# Substitutions in a nanobody designed against a DUF4437 domain-containing protein

The target was a DUF4437 domain-containing protein from an Acidimicrobiia bacterium, possibly a single domain of it.

Target sequence: MSRPVVMGINLDEVEWEPAETLWDDTGEAVPTGLLVKVLSVDDETGASTVLVKAPPGWTTDAPEVHSVLQEGFILEGTYHNGDEELRAPAYFCLPPGTVHGPARSEGHVVLSMLSGPLDITHVTHDG

Starting nanobody, numbered sequentially rather than by an antibody scheme: EVQLVESGGGLVQAGGSLRLSCVASGITVSTHTLAWYRQPPGNERDWVATIYRDSTFYADSVKGRFTVSRDNAKNTLYLQMNSLEPEDTATYYCWDQKTNIWGQGTLVTVSS

Here is the predicted structure of the unmutated complex.
Amino acid sequence: MSRPVVMGINLDEVEWEPAETLWDDTGEAVPTGLLVKVLSVDDETGASTVLVKAPPGWTTDAPEVHSVLQEGFILEGTYHNGDEELRAPAYFCLPPGTVHGPARSEGHVVLSMLSGPLDITHVTHDG
Amino acid sequence: EVQLVESGGGLVQAGGSLRLSCVASGITVSTHTLAWYRQPPGNERDWVATIYRDSTFYADSVKGRFTVSRDNAKNTLYLQMNSLEPEDTATYYCWDQKTNIWGQGTLVTVSS
């Protein structure tokens, strides 16, 4: 069984931890300043469900693309995906290859579901 | 009305090359984020390549072999496929991110 059974989780009983502890921090591949609660991980595929918390003023420098599907449900606050304003409750679905961002937060919590390991490719400025 | 029409698919031997075209109408290719996806027989649609402004992005399985590009005068997106492998056999689709419109697809068959 590649994905452990989770019969239920009360989210206030799970601790916030720095996003770097979930996603390897190579400096450029992992956004800093985020907190996560890890709810479910598939050991074979790397798929995951995590809660992500961003403080007001959090941003990314550039648009990015992932090779995995990401779904998100904004539970609290307001998040900007480029020109798109997402106010809780809000939903988004970003199949592989979708360019999104730059991200800007007014403080938000999102339930994030990834179909595999998070891999971030940033749009580079030297294009 | 936005429309994307793929062409250039066909049968090719392993190691060969093929160029796919996606002619767009109702949008301006130069200002849109565009991508190629493929659906192998009996499988899910997989991402292949994306072009955003002057940047291009590729799935690991095609990096170094495939090149996405566009010709603004012809309002056309291209996918140059080199060093083709049997695993590249699929129906290839172009996609416009802003409108979420897909083309009808073009079949590529790579024989060993």
């Amino acid at each position: 069984m590649s994905r452990p059974v989770v019969m239920g989780i009360n989210l206030d009983e799970v601790e916030w931890e720095p996003a770097e502890t979930l996603w390897d921090d190579t400096g450029e591949a992992v956004p800093t300043g985020l907190l996560v609660k890890v709810l479910s991980v598939d050991d074979e595929t790397g798929a995951s469900t995590v809660l992500v918390k961003a403080p007001p003023g959090w941003t990314t420098d550039a648009p990015e693309v992932h090779s995995v599907l990401q779904e998100g449900f904004i539970l609290e606050g307001t998040y900007h995906n480029g020109d798109e304003e997402l106010r809780a409750p809000a939903y988004f679905c970003l199949p592989p290859g979708t360019v999104h961002g730059p991200a800007r937060s007014e403080g938000h919590v999102v339930l994030s579901m990834l179909s595999g390991p998070l891999d971030i490719t940033h749009v580079t400025h030297d294009g | 009305e936005v429309q994307l029409v793929e062409s250039g698919g066909g049968l090719v031997q392993a190691g060969g090359s093929l160029r796919l075209s996606c002619v767009a109408s109702g949008i301006t290719v130069s200002t849109h984020t565009l991508a190629w996806y493929r659906q192998p027989p009996g499988n899910e649609r997989d991402w292949v390549a994306t072009i955003y402004r002057d940047s291009t992005f590729y799935a690991d399985s095609v990096k170094g072999r495939f090149t996405v590009s566009r010709d603004n005068a012809k309002n056309t997106l291209y996918l140059q496929m080199n060093s083709l492998e049997p695993e590249d056999t699929a129906t290839y689709y172009c996609w416009d991110q802003k409108t979420n419109i897909w083309g009808q697809g073009t079949l590529v068959t790579v024989s060993s």

All structures and changes in binding reported here were computed, and none was measured.

## CDR1 and CDR2 near target Gly97 and Val99

Step 1 changed binder Thr33 to Arg in CDR1 and Thr50 to Ser in CDR2. In this variant, predicted recognition of the target was far poorer than in the starting design, which remained the baseline. Thr33 had rested against target Val99, and Thr50 had hydrogen-bonded to the backbone of target Gly97. The variant could not be placed reliably on the target. A long, charged arginine may have suited the nonpolar valine poorly, or serine may have held its hydroxyl less firmly in position, but the two effects were not separated.

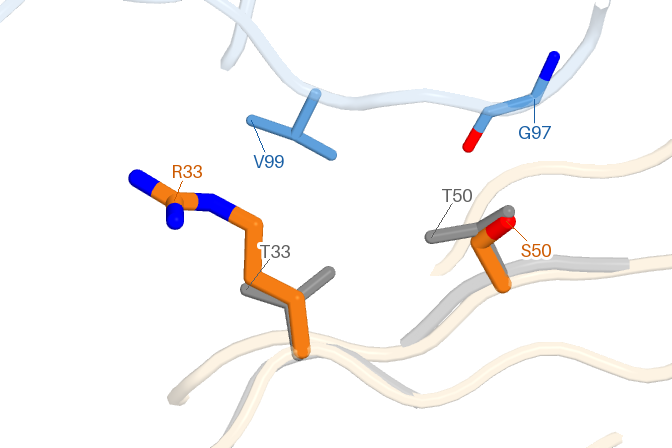
Thr33 to Arg and Thr50 to Ser, overlaid on the earlier design's pose near target Gly97 and Val99, with old side chains in gray, new ones in orange and target residues in blue. Dashes in these pictures mark polar contacts in a single prediction; the text follows the consensus of the predictions, so the two can differ.

Step 2 combined Thr33 to Val with Arg53 to Ala in CDR2. Predicted binding went up, and both substitutions entered the baseline. Val33 kept the contact with target Val99 while replacing a hydroxyl with a methyl group, plausibly a better match for a hydrocarbon neighbor. Neither arginine nor alanine at position 53 engaged the target consistently, and binder Tyr52 lost its contact with target Pro63. The gain could not be assigned to either substitution alone.

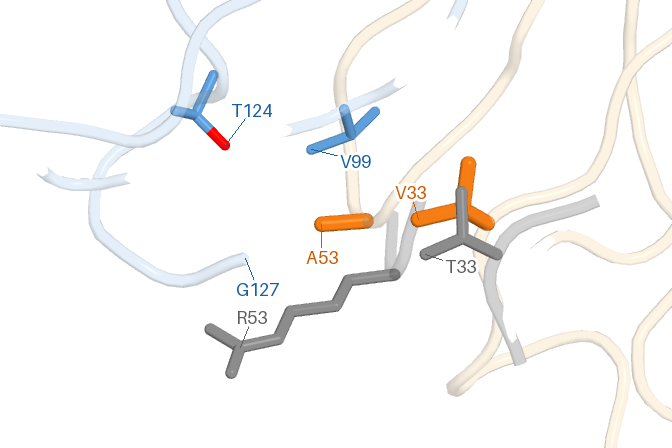
Thr33 to Val and Arg53 to Ala, with target Val99, Thr124 and Gly127.

## CDR2 near target Val65 and Thr121

Step 3 changed binder Phe57 to Tyr. The prediction placed this variant far below the baseline. The CDR2 phenylalanine had lain against target Val65, Thr121, His122 and Val123, whereas the tyrosine variant had no dependable binding mode. Since only a hydroxyl was added, the site may have lacked either room or a polar partner for it.

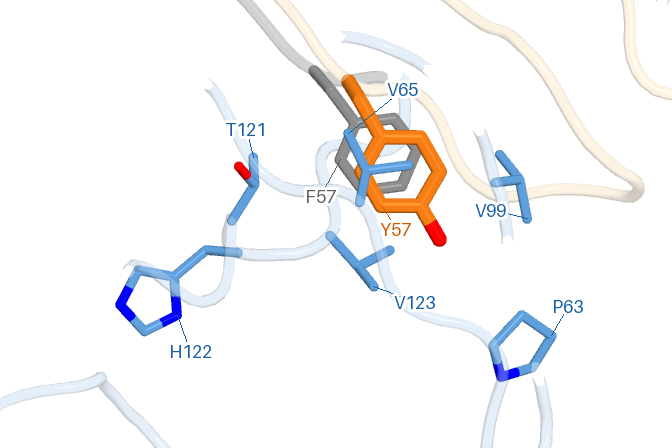
Phe57 to Tyr, with target Val65, Thr121, His122 and Val123.

Step 4 paired Asp54 to Pro with Phe57 to Leu, both in CDR2. Modelled recognition of the target was much poorer than in the baseline. Pro54 removed a negative charge near target Asp126 and packed against that residue and His125, which binder Tyr52 now also reached. Leu57 retained target Val65 and Thr121 but lost His122 and Val123. Relief of charge repulsion would ordinarily help, so the cost may have come from proline constraining the loop or from the fit of leucine.

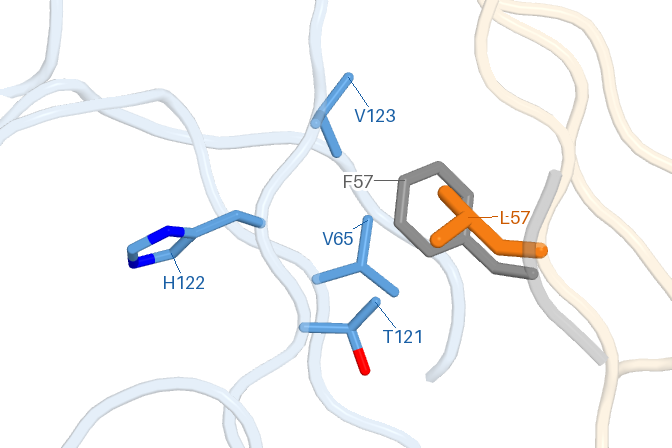
Phe57 to Leu, with target Val65, Thr121, His122 and Val123.

Step 5 combined Val33 to Ile with Phe57 to Leu. Predicted binding dropped sharply. No reliable complex emerged to compare with the earlier packing of Val33 on target Val99 and of Phe57 on the patch around target Val65. Leu57 had now appeared in two unfavorable variants, which cast suspicion on it, although the extra carbon of Ile33 could also have crowded the interface.

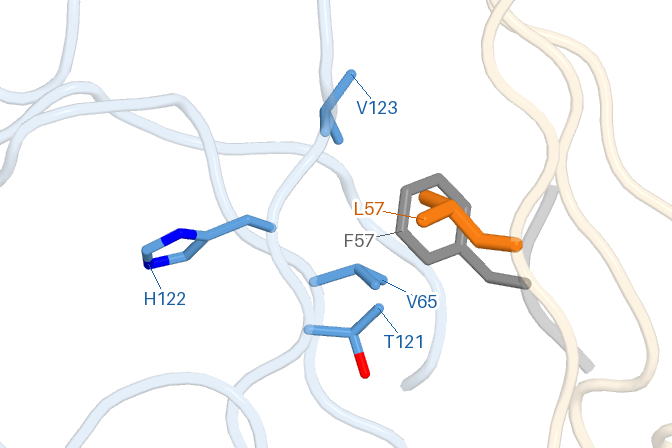
Phe57 to Leu, with target Val65, Thr121, His122 and Val123.

Step 6 changed Phe57 to Val on its own. The prediction placed it above the baseline, and Val57 was carried forward. Valine kept target Val65 and Thr121 and gave up His122 and Val123, so the improvement came with less contact at this position. A compact nonpolar side chain may have let CDR2 settle more comfortably. Leucine had touched the same two residues in step 4, however, so the contacts alone did not explain the gain.

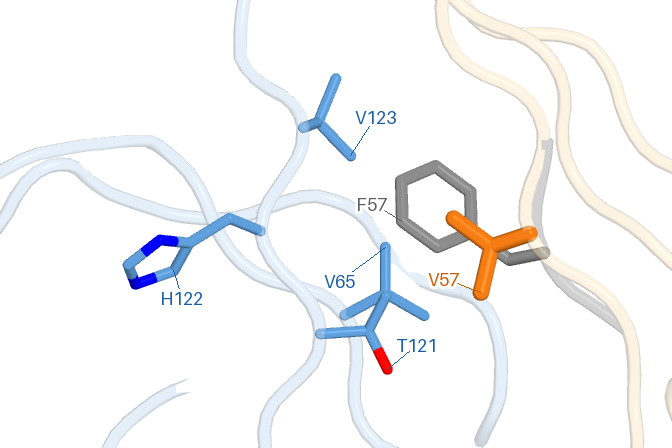
Phe57 to Val, with target Val65, Thr121, His122 and Val123.

## The CDR loops near target Thr98 and Val123 to Asp126

Step 7 changed binder Tyr52 to Phe in CDR2. Predicted recognition of the target was poorer than in the baseline. Tyrosine had packed against target Val123, while phenylalanine met Val99 and His125 instead, and binder Val57 lost its contact with target Val65. The tyrosine hydroxyl had no identified hydrogen bond to the target, but it may have helped orient the ring and the surrounding loop.

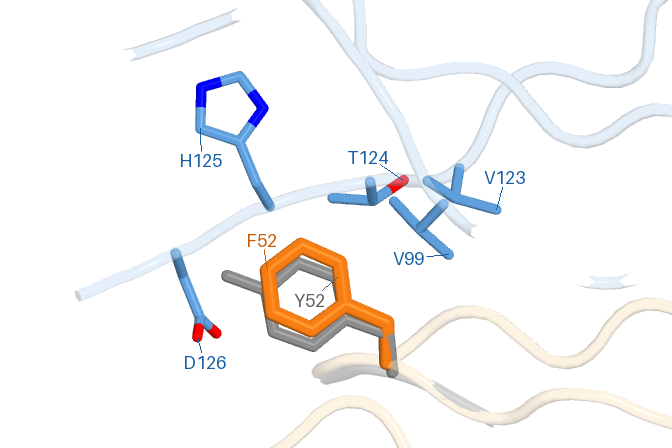
Tyr52 to Phe, with target Val99, Val123 and His125.

Step 8 combined Leu34 to Met in CDR1 with Ala53 to Arg, restoring the original residue there. Predicted binding stayed about the same, and the baseline was kept. Neither residue at position 34 made a lasting contact with the target. Ala53 had only grazed target His125 and Asp126, and Arg53 lay against Thr124 without an identified salt bridge to Asp126. Both positions appeared tolerant, which hinted that Val33 had mattered more in step 2, though Met34 prevented a clean comparison.

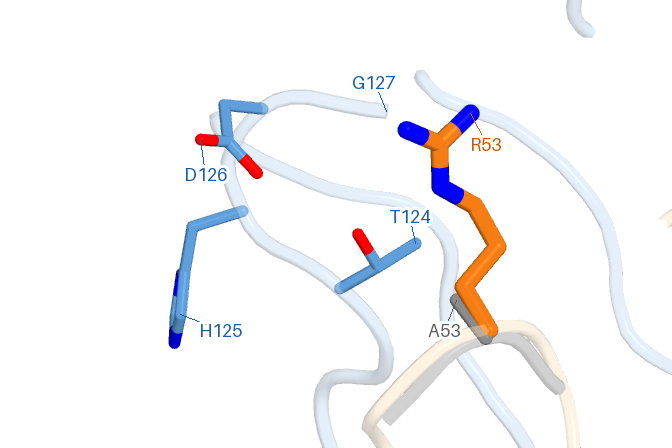
Ala53 to Arg, with target Thr124, His125 and Asp126.

Step 9 changed Tyr52 to Asn. The calculation put this variant well below the baseline. In place of the ring's packing on target Val123, the short amide made only glancing contact with Val99, Val123 and Thr124. Binder Ser55 gained packing against target Thr124, which apparently did not make up for the missing aromatic surface.

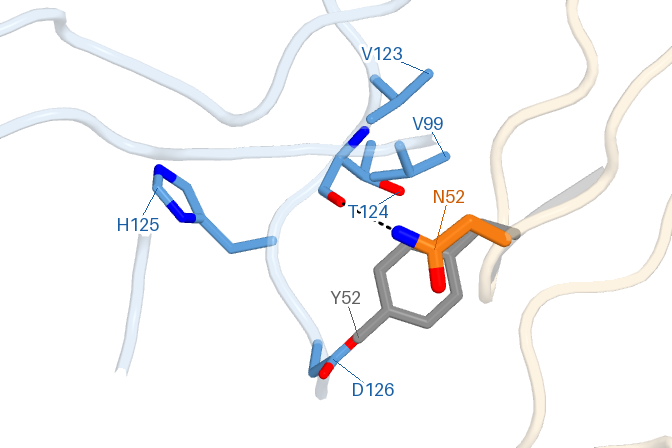
Tyr52 to Asn, with target Val99, Val123 and Thr124.

Step 10 changed binder Trp95 to Leu in CDR3. Modelled recognition was about equal to that of the baseline, and the substitution was not adopted. Tryptophan had just brushed target Thr98, and leucine made no consistent contact. Despite its size, the tryptophan seemed to contribute little to this interface.

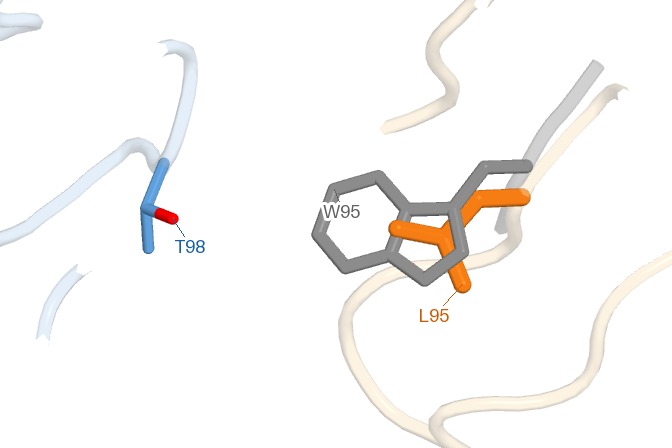
Trp95 to Leu, with target Thr98.

Step 11 paired Tyr52 to Met with Ser55 to Pro in CDR2. Predicted binding fell steeply. Both original residues had packed against target Val123, and Ser55 had also hydrogen-bonded to the backbone of target Thr124. The variant's position on the target was too uncertain to assign new contacts. Methionine lacks a rigid ring, and proline has neither a hydroxyl nor a backbone NH, so either could have disturbed this part of the loop.

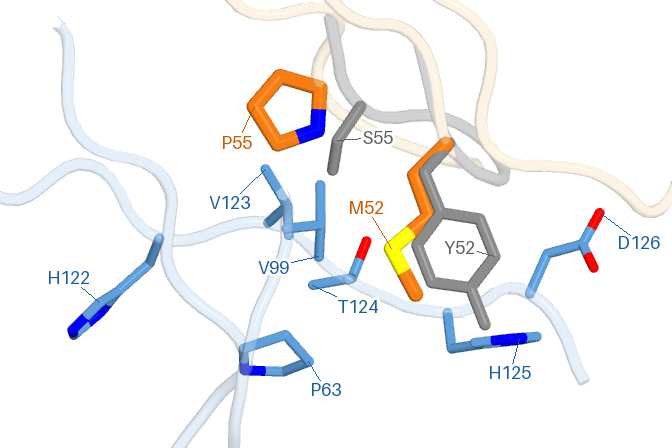
Tyr52 to Met and Ser55 to Pro, with target Val123, Thr124 and His125.

Step 12 combined Tyr52 to Ile with Asp54 to Glu. The prediction placed the pair far below the baseline. Ile52 kept target Val123 and added Val99 and His125. Asp54 had made no regular contact in this baseline, but the longer Glu54 brought its negative charge close to target Asp126. Repulsion was a plausible contributor, although it could not be distinguished from the loss of tyrosine.

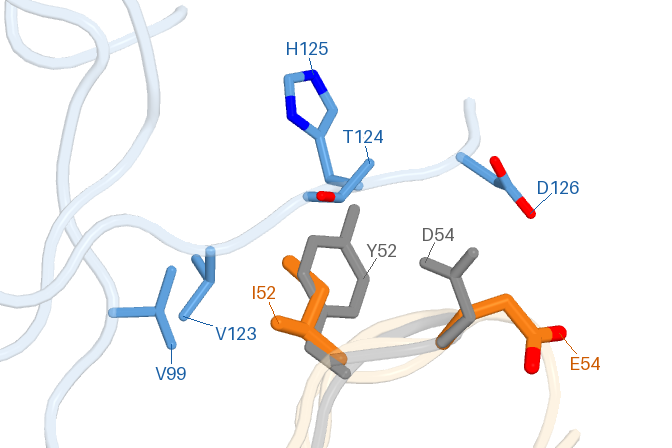
Tyr52 to Ile and Asp54 to Glu, with target Val99, Val123, His125 and Asp126.

Step 13 changed Tyr52 to Leu alone. In this variant, predicted recognition was weaker than in the baseline. Leucine preserved the contact with target Val123 and also reached His125. A nonpolar side chain touching Val123 therefore seemed insufficient to replace tyrosine.

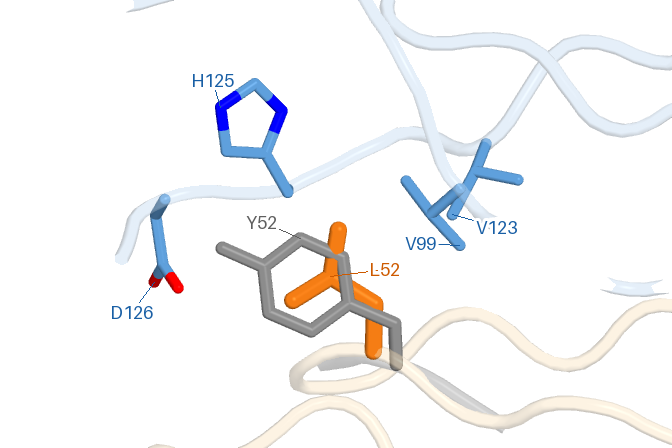
Tyr52 to Leu, with target Val99, Val123 and His125.

Step 14 changed Tyr52 to Asp. Computed binding went down, though less severely than with asparagine. Like leucine, aspartate lay against target Val123 and His125. Similar outcomes from such different side chains suggested that the loss of tyrosine mattered more than the polarity of its replacement. The firmer packing of aspartate was consistent with its advantage over asparagine, but why the two differed remained unclear.

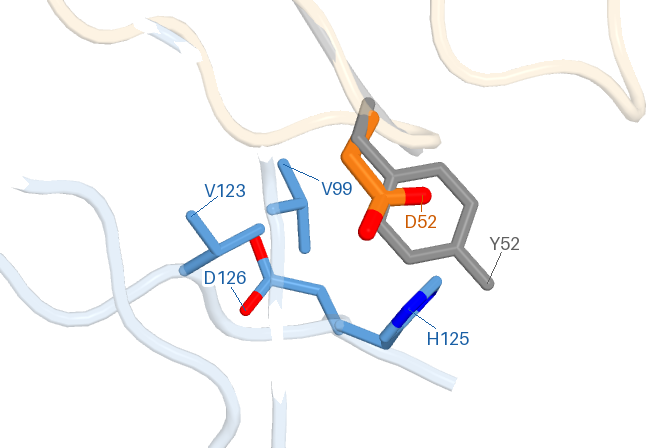
Tyr52 to Asp, with target Val123, His125 and Asp126.

## The target's Gly97 to Val99 segment and the adjoining CDR2 contacts

Step 15 combined Val33 to Tyr with Gln97 to Trp in CDR3. The prediction put this variant far below the baseline. Binder Val33 had packed against target Val99, while binder Gln97 had packed against target Thr98 and Val99 and hydrogen-bonded to the Val99 backbone. The variant yielded no trustworthy complex. Two large aromatic groups may have overfilled this region, and the glutamine amide was removed at the same time.

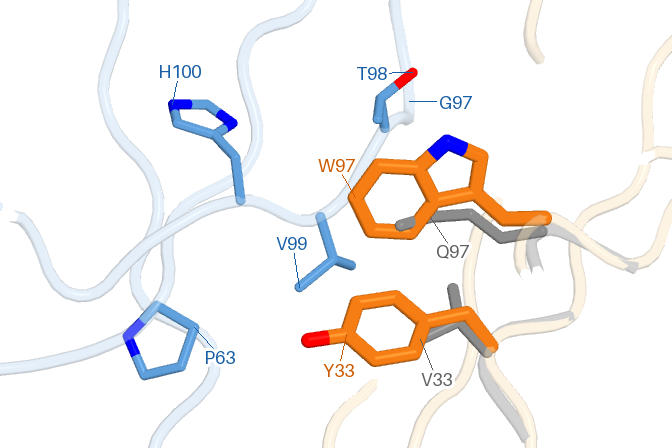
Gln97 to Trp and Val33 to Tyr, overlaid on the earlier design's pose near target Gly97, Thr98 and Val99.

Step 16 paired Thr50 to Val with Val57 to Ile. Predicted recognition was far poorer than in the baseline, and no convincing binding mode was found. Valine resembles threonine in shape but lacks the hydroxyl that probably supplied the hydrogen bond to the backbone of target Gly97. Isoleucine added bulk where Val57 had met target Val65 and Thr121. Either change could have been responsible.

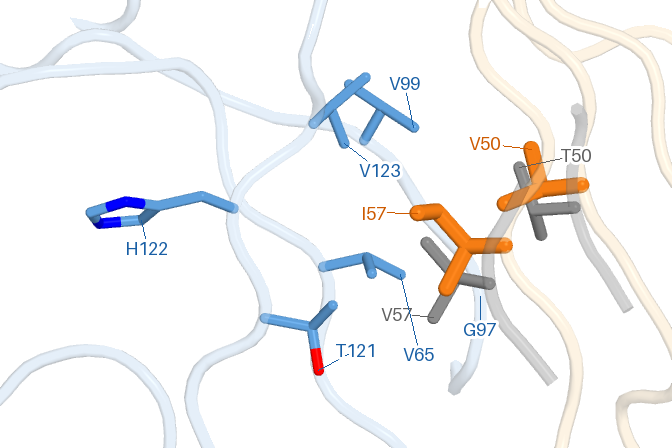
Val57 to Ile and Thr50 to Val, with target Val65, Gly97 and Thr121.

Step 17 combined Tyr52 to Ser with Asp54 to Ala. Predicted binding declined sharply. Ser52 still touched target Val123 and gained a hydrogen bond to the backbone of target Thr124, while position 54 stayed out of regular contact. The new bond evidently did not offset the losses, of which the tyrosine ring was the likelier cause given the earlier single substitutions.

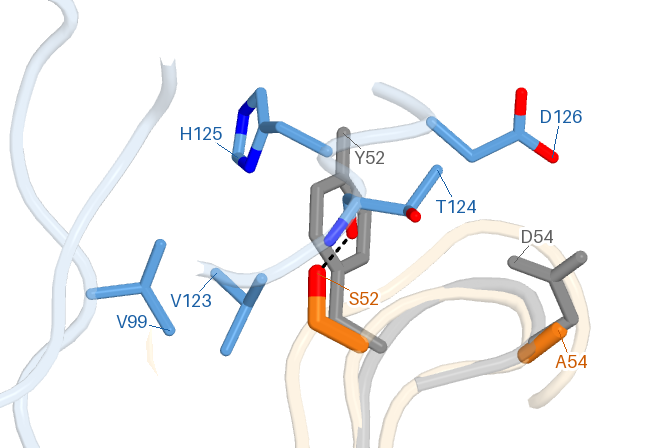
Tyr52 to Ser and Asp54 to Ala, with target Val123, Thr124 and Asp126.

## The resulting interface

The best design was the one reached in step 6, carrying Thr33 to Val, Arg53 to Ala and Phe57 to Val. It was predicted to bind far better than the starting nanobody, with moderate confidence in the modelled interface.

Final sequence: EVQLVESGGGLVQAGGSLRLSCVASGITVSTHVLAWYRQPPGNERDWVATIYADSTVYADSVKGRFTVSRDNAKNTLYLQMNSLEPEDTATYYCWDQKTNIWGQGTLVTVSS

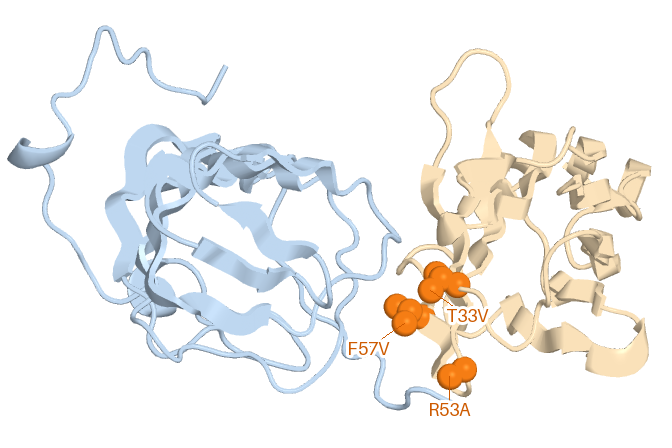
The whole final complex, with the target in pale blue, the binder in pale orange and the side chains that differ from the start as orange spheres.

On this site, made of target loops, the predictions favored compact nonpolar side chains at two binder positions: Val33 against target Val99, and Val57 against target Val65 and Thr121. Only the benefit of Val57 was shown in isolation. At position 52 they favored tyrosine, packed against target Val123, over every replacement tried.

The favored design also made four hydrogen bonds to the target backbone, from binder Tyr37 to Pro96, Thr50 to Gly97, Ser55 to Thr124 and Gln97 to Val99. This argued for keeping those polar side chains, although the last three were changed only in pairs. Framework residues Tyr37 and Trp47 were never varied, the latter providing a broad aromatic surface against target Val65, Ser67, Pro96 and Gly97. Binder positions 34, 53 and 95 appeared more permissive.

The predictions disfavored replacing Tyr52 or placing tyrosine at position 57. Less directly, they argued against side chains larger than valine at 33, leucine or isoleucine at 57, proline at 54 or 55, and an acidic group reaching toward target Asp126. Overall, they favored close-fitting side chains and preserved backbone hydrogen bonds over additional contacts.